# Mutations in an antibody Fv against a YlxR domain-containing protein

The surface covered by this antibody Fv was a patchwork of loops, short strand segments and helices, with exposed leucines lying beside asparagines and charged side chains. It belonged to a YlxR domain-containing protein from Mycoplasmatota.

Target sequence: MKTETKRKCFISNEFYSTQELLRFNYNKKTNEIVLDLNNELKGRGAYFYPTQTNWNLIVKNKGLNRAFRTNVSRETYTKISEQLEELKCLK

Starting Fv: VH: QVQLVQSGAEVKKPGASVKVSCKAFGYTFTSHPIHWVRQAPGQGLEWVGWIDPEDGETNYAQKFQGRVTMTRDTSISTAYMELSRLRSDDTAVYYCARFQQSPTTLTGTVYWGQGTMVTVSS VL: DIQMTQSPSSVSASVGDRVTIACRASQSINYQLNWYQQRPGKAPQLLIYAAKLLASGVPSRFSGSGSGTDFTLTINSLQPEDFATYYCQQVVVPPKTFGGGTKLEIK

Structure prediction before any mutation:
Amino acid sequence: MKTETKRKCFISNEFYSTQELLRFNYNKKTNEIVLDLNNELKGRGAYFYPTQTNWNLIVKNKGLNRAFRTNVSRETYTKISEQLEELKCLK
Amino acid sequence: QVQLVQSGAEVKKPGASVKVSCKAFGYTFTSHPIHWVRQAPGQGLEWVGWIDPEDGETNYAQKFQGRVTMTRDTSISTAYMELSRLRSDDTAVYYCARFQQSPTTLTGTVYWGQGTMVTVSS
Amino acid sequence: DIQMTQSPSSVSASVGDRVTIACRASQSINYQLNWYQQRPGKAPQLLIYAAKLLASGVPSRFSGSGSGTDFTLTINSLQPEDFATYYCQQVVVPPKTFGGGTKLEIK
Repeated sequence: MKTETKRKCFISNEFYSTQELLRFNYNKKTNEIVLDLNNELKGRGAYFYPTQTNWNLIVKNKGLNRAFRTNVSRETYTKISEQLEELKCLK
Repeated sequence: QVQLVQSGAEVKKPGASVKVSCKAFGYTFTSHPIHWVRQAPGQGLEWVGWIDPEDGETNYAQKFQGRVTMTRDTSISTAYMELSRLRSDDTAVYYCARFQQSPTTLTGTVYWGQGTMVTVSS
Repeated sequence: DIQMTQSPSSVSASVGDRVTIACRASQSINYQLNWYQQRPGKAPQLLIYAAKLLASGVPSRFSGSGSGTDFTLTINSLQPEDFATYYCQQVVVPPKTFGGGTKLEIK
């Protein structure tokens, strides 16, 4: 239902409040994966707790490929890594 | 070019309703939510709610729950906000707005309608 | 609901000054905070999103910082066009509440 709830980080499988997580959005029509910085995109979502360890695991294990059941290019992972670094949001 | 064009100013008596429109140009109307934000004269910004034009799903601030209805007509790319049982403290400029995040860069912007002044006076 | 508290409510400053405006959230909002500039009689304009990213066309004298609950907007070397009202907004969960605003006035 629609109150504040815990959500699973898709790579660590640990539970966090939605407010602690960053959301990836996959748009199946355009095949684009982006960080959903305003929490309003309507594609398929995957949530992760933003630590360097979790991001390293996502990259190592092709976590976005698995979460969205699609091929995700190395360029996409590199671009997201740069965005996360620019945001300085990884704990 | 993305543009949001709102309906014109309205003068209403207490107890009446007002329906403000917001017509979208220059993008696929159903691809992004439309937010409604109001500002009473000399006051700050107040989030009223949003609508997802694709499925019509809405979320309203609690203050407006039961008095506001947001709808859309996808055939003319137009969102609507209706506020009922108007009071003098509903006098405000009402804006529609849409956030845009670049899919390839960390660049963003918000497109605002020009605002619709709603005046509630006896 | 997440409350957003801005301080100060107003500030007087001169062209060339450095100004810092604070915004505090009642619960953690991660980095998901936007800053807006509003000139009198105009719609607001996005200045900063994700706490620190400059919106399109925004000069580099504006910067944002903070995470979690405490955020700041800094304006270096004020220009005449910067005298406006500034609002923060949390964008993590509905209702996507705004702060009360900070009016920046010319001294």

All structures and binding effects described here were predicted by computer, and none was measured at the bench. Numbering is sequential along each chain rather than by an antibody scheme. Each candidate was compared with the template, meaning the best design up to that point.

## Light-chain N30→I

Light-chain N30→I, in CDR-L1, outperformed the starting design in silico. The asparagine had only grazed target Q19, E20, L21, L22 and P50, whereas isoleucine settled against E20, L21 and L22. A branched hydrocarbon probably suited these leucines better than a polar amide did. Elsewhere, heavy-chain L106 gained contacts with target L37 and L87, and light-chain V93 with target T18. This candidate became the template.

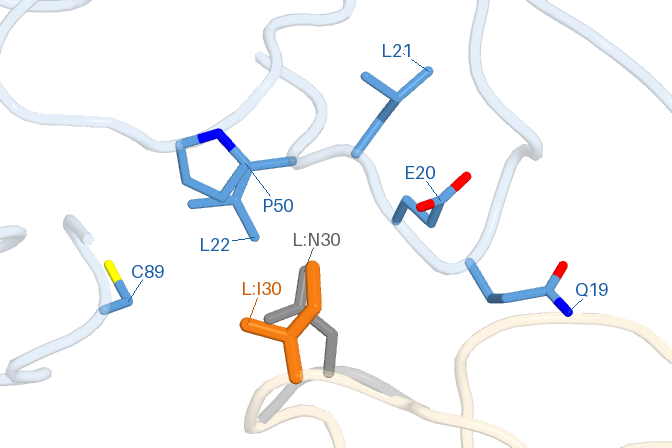
Light-chain N30→I, with the old side chain gray, the new one orange, and target Q19, E20, L21, L22 and P50 blue. Here and below, any dashes link polar atoms that lie close in one sampled model; only those that persist from model to model count as bonds in the text.

## Light-chain I29→R

Predicted affinity fell sharply with light-chain I29→R. The isoleucine had scarcely reached target Q19, and the mutant could not be placed reliably on the target, so contacts offered no explanation. This position often points inward to support CDR-L1, and a long, charged arginine may have disturbed the loop.

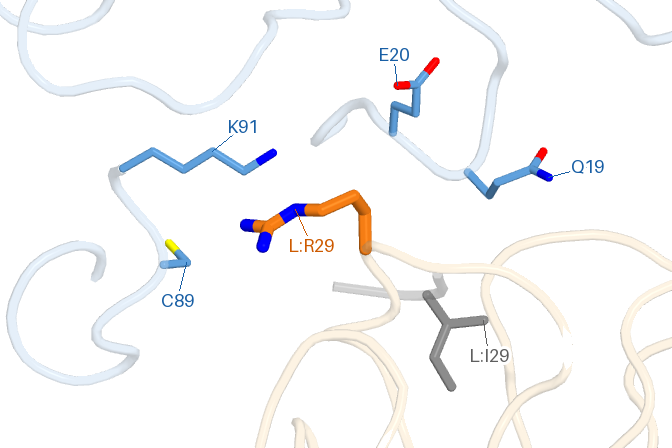
Light-chain I29→R, overlaid on the template's pose, near target Q19, E20, C89 and K91.

## Light-chain Y31→I

Light-chain Y31→I was predicted to be beneficial. Tyrosine had rested against target L22, L87 and C89, and isoleucine kept only C89. However, light-chain Q32 now met target L22 and light-chain A50 met target L37, although heavy-chain L106 lost that leucine. Removing the bulky ring may have let neighboring residues sit closer. The mutation joined I30 in the template.

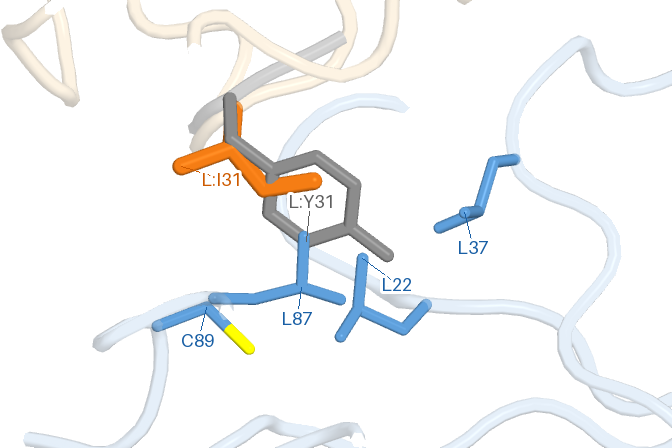
Light-chain Y31→I beside target L22, L37, L87 and C89.

## Heavy-chain E54→Y

Heavy-chain E54→Y left predicted affinity about the same. Neither side chain made a lasting target contact from this CDR-H2 position, which probably explained the indifference. Light-chain L53 lost its contact with target E86, and the mutation was not kept.

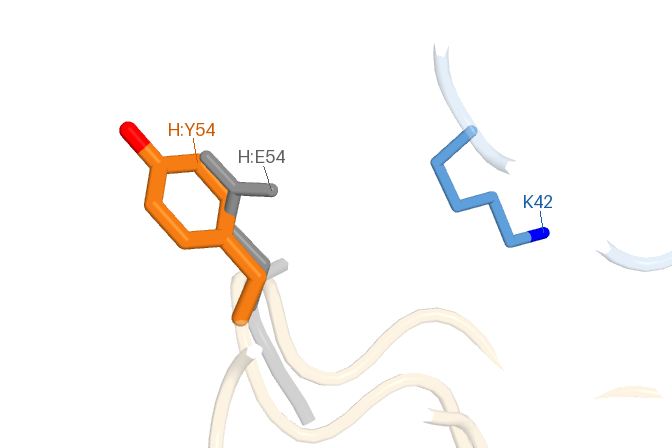
Heavy-chain E54→Y shown with target K42.

## Light-chain K96→Q

The candidate carrying light-chain K96→Q underperformed in silico. From CDR-L3, lysine had donated hydrogen bonds to the backbone of target N38 and N39, while glutamine held only N38. Losing one bond and the positive charge near target E40 plausibly loosened the hold on this loop. Farther away, target E86 traded a backbone hydrogen bond from light-chain K52 for contact with heavy-chain L106.

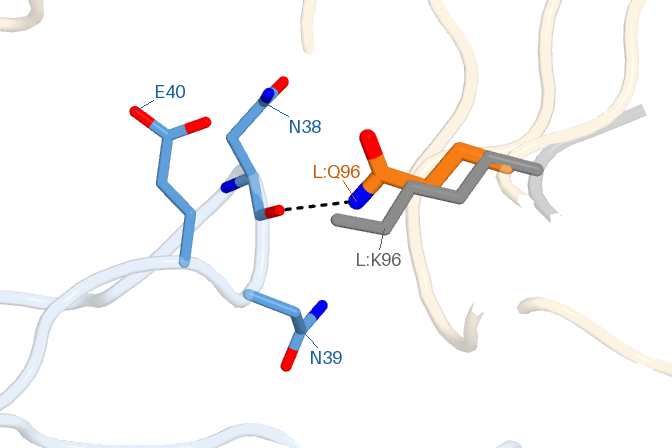
Light-chain K96→Q beside target N38, N39 and E40.

## Heavy-chain S31→G

Heavy-chain S31→G, in CDR-H1, was predicted to be neutral. Serine had merely brushed target K42 and glycine made no stable contact, so there was apparently little to lose. The template kept serine.

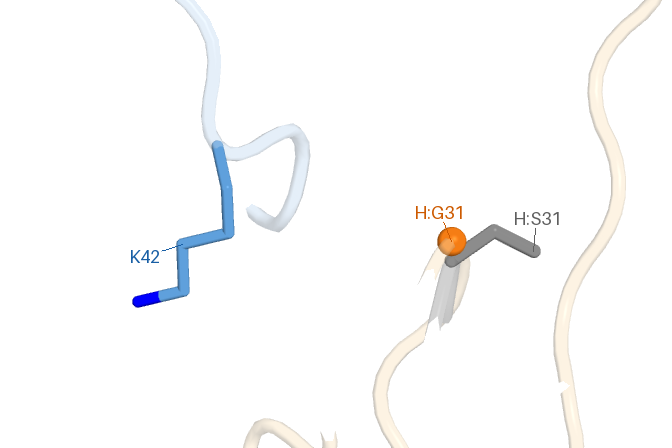
Heavy-chain S31→G shown with target K42.

## Heavy-chain F99→Y

Predicted affinity held steady with heavy-chain F99→Y. Both rings lay against target N38 and E40 from CDR-H3, and the added hydroxyl found no hydrogen-bond partner on the target. Phenylalanine stayed.

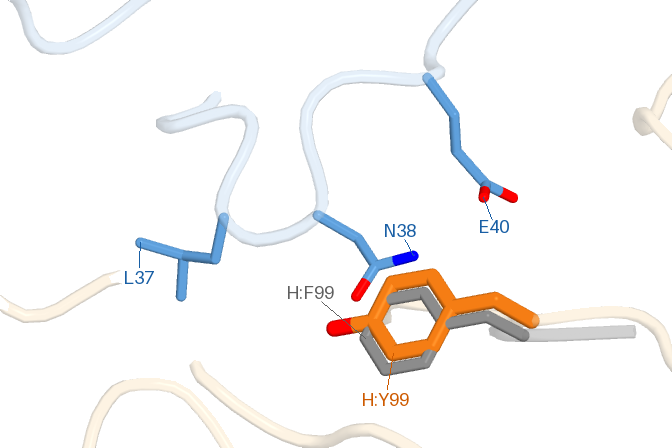
Heavy-chain F99→Y near target L37, N38 and E40.

## Light-chain V92→E

Light-chain V92→E was predicted to be strongly deleterious. Glutamate preserved valine's contact with target Q19 and added a hydrogen bond to target N39. But light-chain Q32 lost its own bond to N39 and its contact with target L22, shifting to target D36 and L37, while light-chain V93 left target T18. The carboxylate may have competed with Q32 and been costly to strip of water.

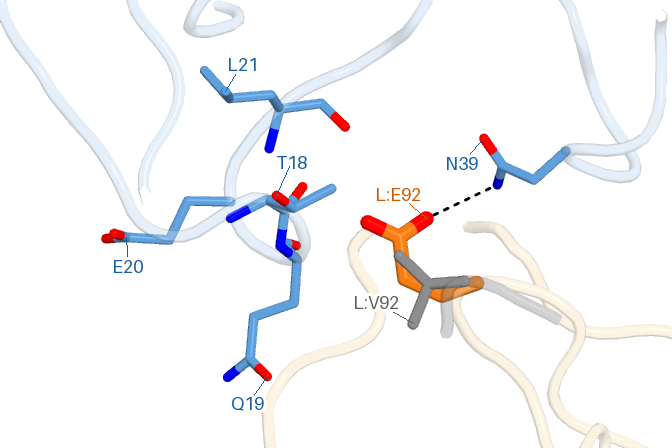
Light-chain V92→E among target T18, Q19, E20, L21 and N39.

## Light-chain K96→N

With light-chain K96→N, predicted affinity fell. Both of lysine's hydrogen bonds to the backbone of target N38 and N39 disappeared, and no lasting contact replaced them. Asparagine was probably too short to span the gap.

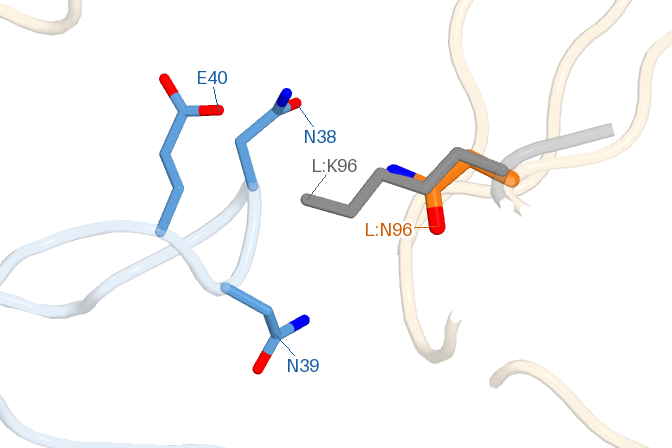
Light-chain K96→N shown with target N38, N39 and E40.

## Heavy-chain D52→T

Heavy-chain D52→T performed on a par with the template in silico and was not adopted. Threonine still touched target K42 but could not reproduce aspartate's salt bridge to it. That ion pair may have been worth little, as is common where water competes for the charges.

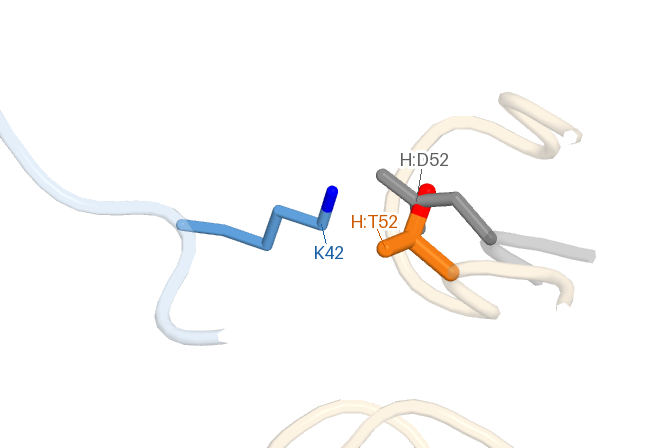
Heavy-chain D52→T beside target K42.

## Heavy-chain F99→L

The prediction for heavy-chain F99→L was neutral, leaving the template unchanged. Leucine covered target N38 and E40 as phenylalanine had, though heavy-chain P103 lost contact with target E32. Together with the tyrosine result, this suggested that the site accepted various bulky side chains, aromatic or not.

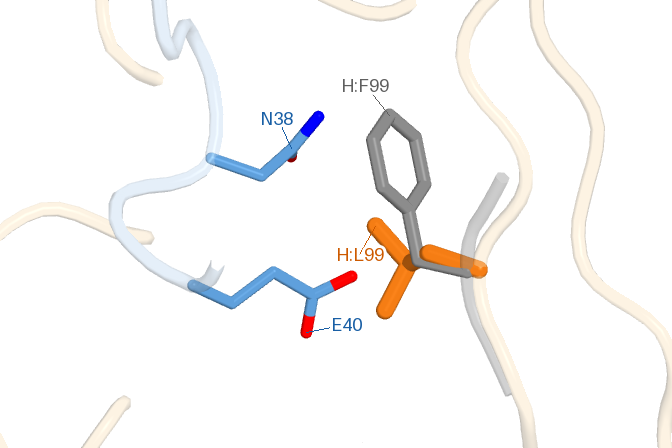
Heavy-chain F99→L beside target N38 and E40.

## Heavy-chain T104→V and light-chain A50→F

Combining heavy-chain T104→V with light-chain A50→F made predicted affinity fall steeply. Valine, like threonine, only skimmed target K79 and Q83. Phenylalanine extended alanine's contact with target L37 to N38 and L87, but other contacts shifted: heavy-chain F99 lost target E40, heavy-chain P103 moved from target E32 to V34 and Q83, and light-chain Q32 left target L22 for the L37 backbone. The ring may have acted as a wedge, although neither mutation was tested alone.

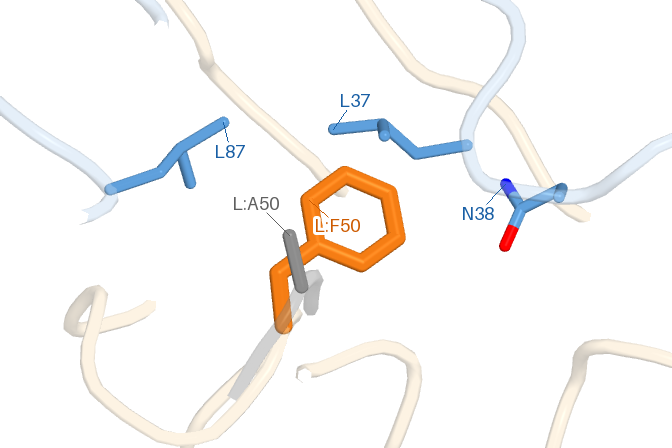
Light-chain A50→F beside target L37, N38 and L87.

## Heavy-chain F99→L and light-chain Q32→K

Heavy-chain F99→L paired with light-chain Q32→K underperformed by a wide margin in silico. Leucine again touched target N38 and E40, and its neutrality alone pointed to the lysine or the combination. Lysine retained glutamine's hydrogen bond to target N39 but gave up target L22, reaching L37 and the D36 backbone instead. Light-chain V91 and K96 both lost their bonds to target N39, while light-chain V92 gained one. A longer, charged side chain probably upset this polar network.

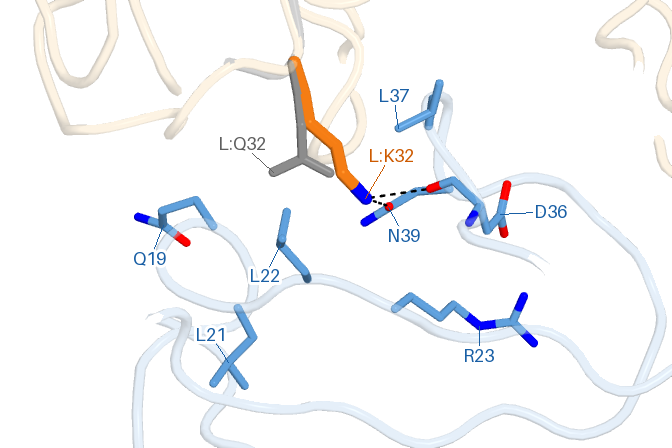
Light-chain Q32→K among target L22, D36, L37 and N39.

## Heavy-chain W50→A

Heavy-chain W50→A hardly moved predicted affinity and was not carried forward. Tryptophan's contact with target E40 vanished, as did the bond from light-chain K96 to target N39, while the heavy-chain T104 backbone gained one to target K79. Either the large ring contributed little or the changes offset one another.

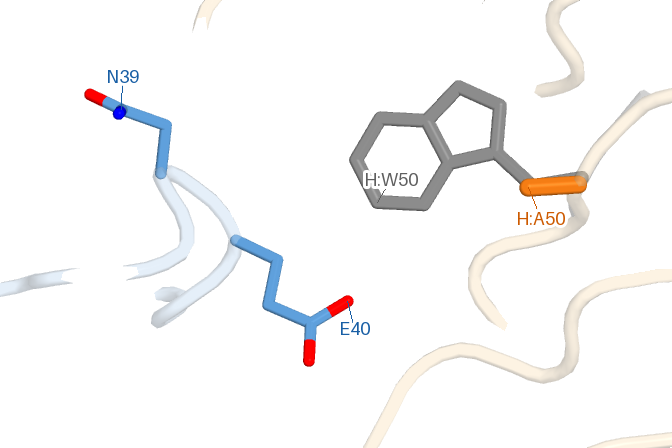
Heavy-chain W50→A shown with target N39 and E40.

## Light-chain V91→T

Light-chain V91→T was neutral in silico, so valine remained. Both residues leaned on target N38 and bonded to target N39 through their own backbone. Threonine has nearly valine's shape, which likely preserved both interactions.

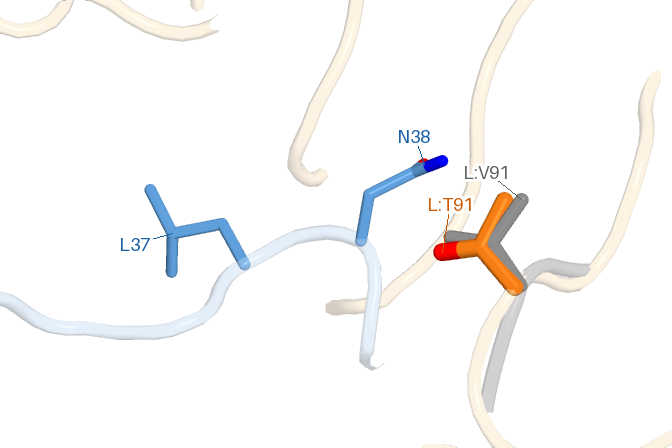
Light-chain V91→T beside target L37 and N38.

## Heavy-chain T104→S and light-chain K96→F

Together, heavy-chain T104→S and light-chain K96→F were predicted to be deleterious. Serine stayed at the fringe of target K79 and Q83, as threonine had. Phenylalanine, whose ring has no hydrogen-bond donor, only grazed target N38 and N39. Losing lysine's bonds was the likelier cause, in line with the glutamine and asparagine candidates, but the serine's share was not isolated.

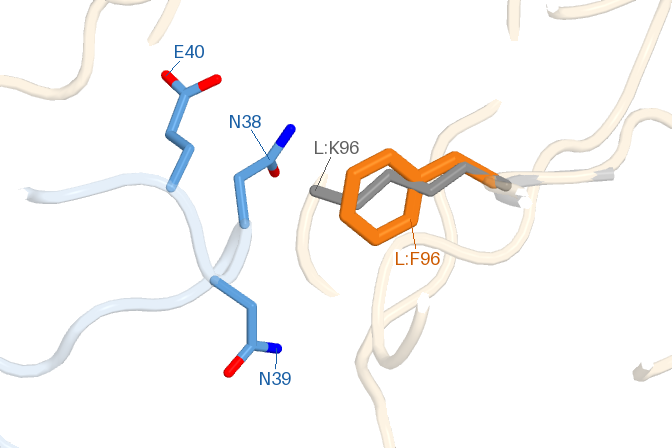
Light-chain K96→F near target N38, N39 and E40.

## Light-chain Q32→N and V93→I

Light-chain Q32→N with V93→I roughly matched the template in silico, and neither was retained. The shorter amide lost target L22 but kept the hydrogen bond to target N39. Isoleucine touched target T18 as valine had, and light-chain I31 picked up target L87. These conservative swaps seemed to leave the polar network intact.

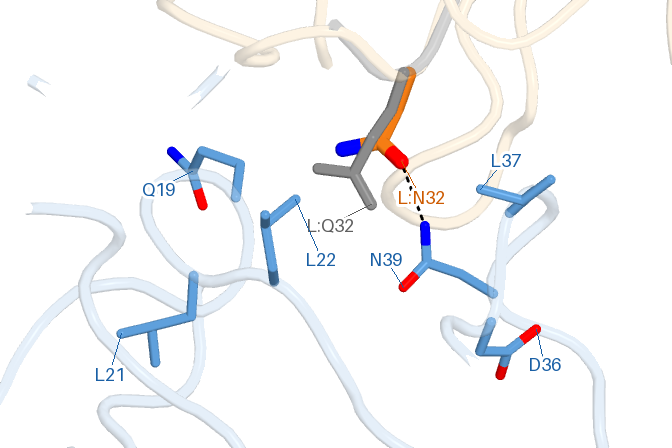
Light-chain Q32→N among target Q19, L22, L37 and N39.

## Light-chain V92→A and K96→R

Predicted affinity rose with light-chain V92→A plus K96→R, and both entered the template. Alanine maintained valine's contact with target Q19. Arginine kept both bonds to the backbone of target N38 and N39 and added a salt bridge to target E40, probably because its broad guanidinium group could serve several acceptors at once.

Elsewhere, light-chain Q32 bonded to the target Q19 backbone, and heavy-chain T104 and L106 engaged target K79 and L37, respectively. Some packing against target E40, K42 and E86 was lost. The salt bridge was an appealing explanation, but the two mutations were never separated.

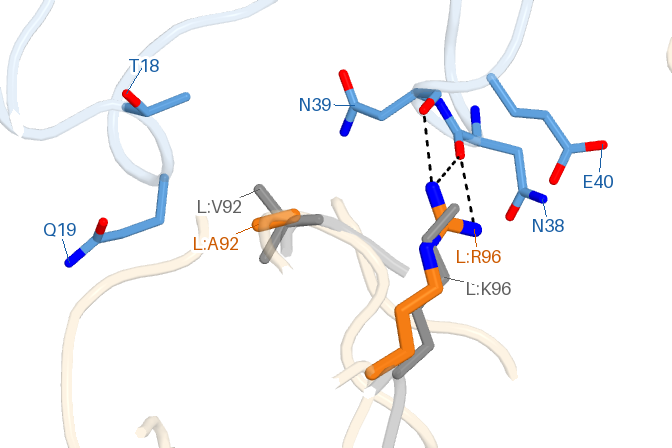
Light-chain K96→R and V92→A with target T18, Q19, N38, N39 and E40.

## The resulting design and what the target wanted

The best design overall carried light-chain N30→I, Y31→I, V92→A and K96→R. It far outperformed the start in silico, and its interface was predicted with confidence.

Final Fv: VH: QVQLVQSGAEVKKPGASVKVSCKAFGYTFTSHPIHWVRQAPGQGLEWVGWIDPEDGETNYAQKFQGRVTMTRDTSISTAYMELSRLRSDDTAVYYCARFQQSPTTLTGTVYWGQGTMVTVSS VL: DIQMTQSPSSVSASVGDRVTIACRASQSIIIQLNWYQQRPGKAPQLLIYAAKLLASGVPSRFSGSGSGTDFTLTINSLQPEDFATYYCQQVAVPPRTFGGGTKLEIK

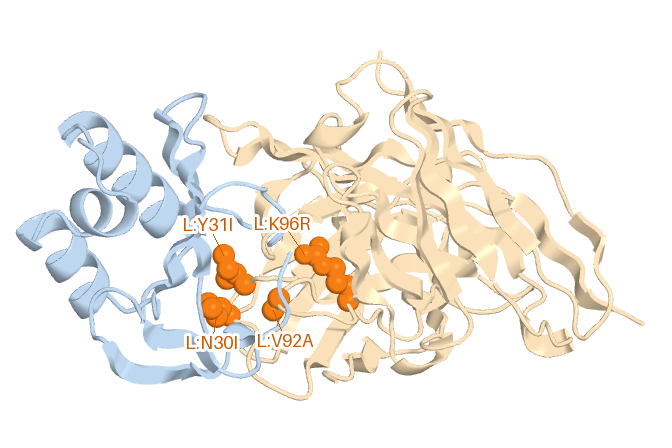
The whole complex, with the target pale blue, the binder pale orange and side chains that differ from the start as orange spheres.

The predictions favored a polar grip on target N38, N39 and E40, supplied by light-chain Q32, N34, R96 and the V91 backbone, together with heavy-chain H35. In the light chain, they preferred a long, positive hydrogen-bond donor at 96, a neutral amide at 32 and a small nonpolar residue at 92. Beside this network, they favored isoleucine at light-chain 30, against target L21 and L22, and at light-chain 31, against target L87 and C89.

Heavy-chain positions 31, 50, 52, 54 and 99 tolerated the single mutations tried, without a predicted gain. The changes to avoid, by these predictions, lay mainly in the light chain: arginine at 29, glutamate at 92, an uncharged residue at 96 and, on the evidence of paired mutations, lysine at 32 and possibly a bulky ring at 50.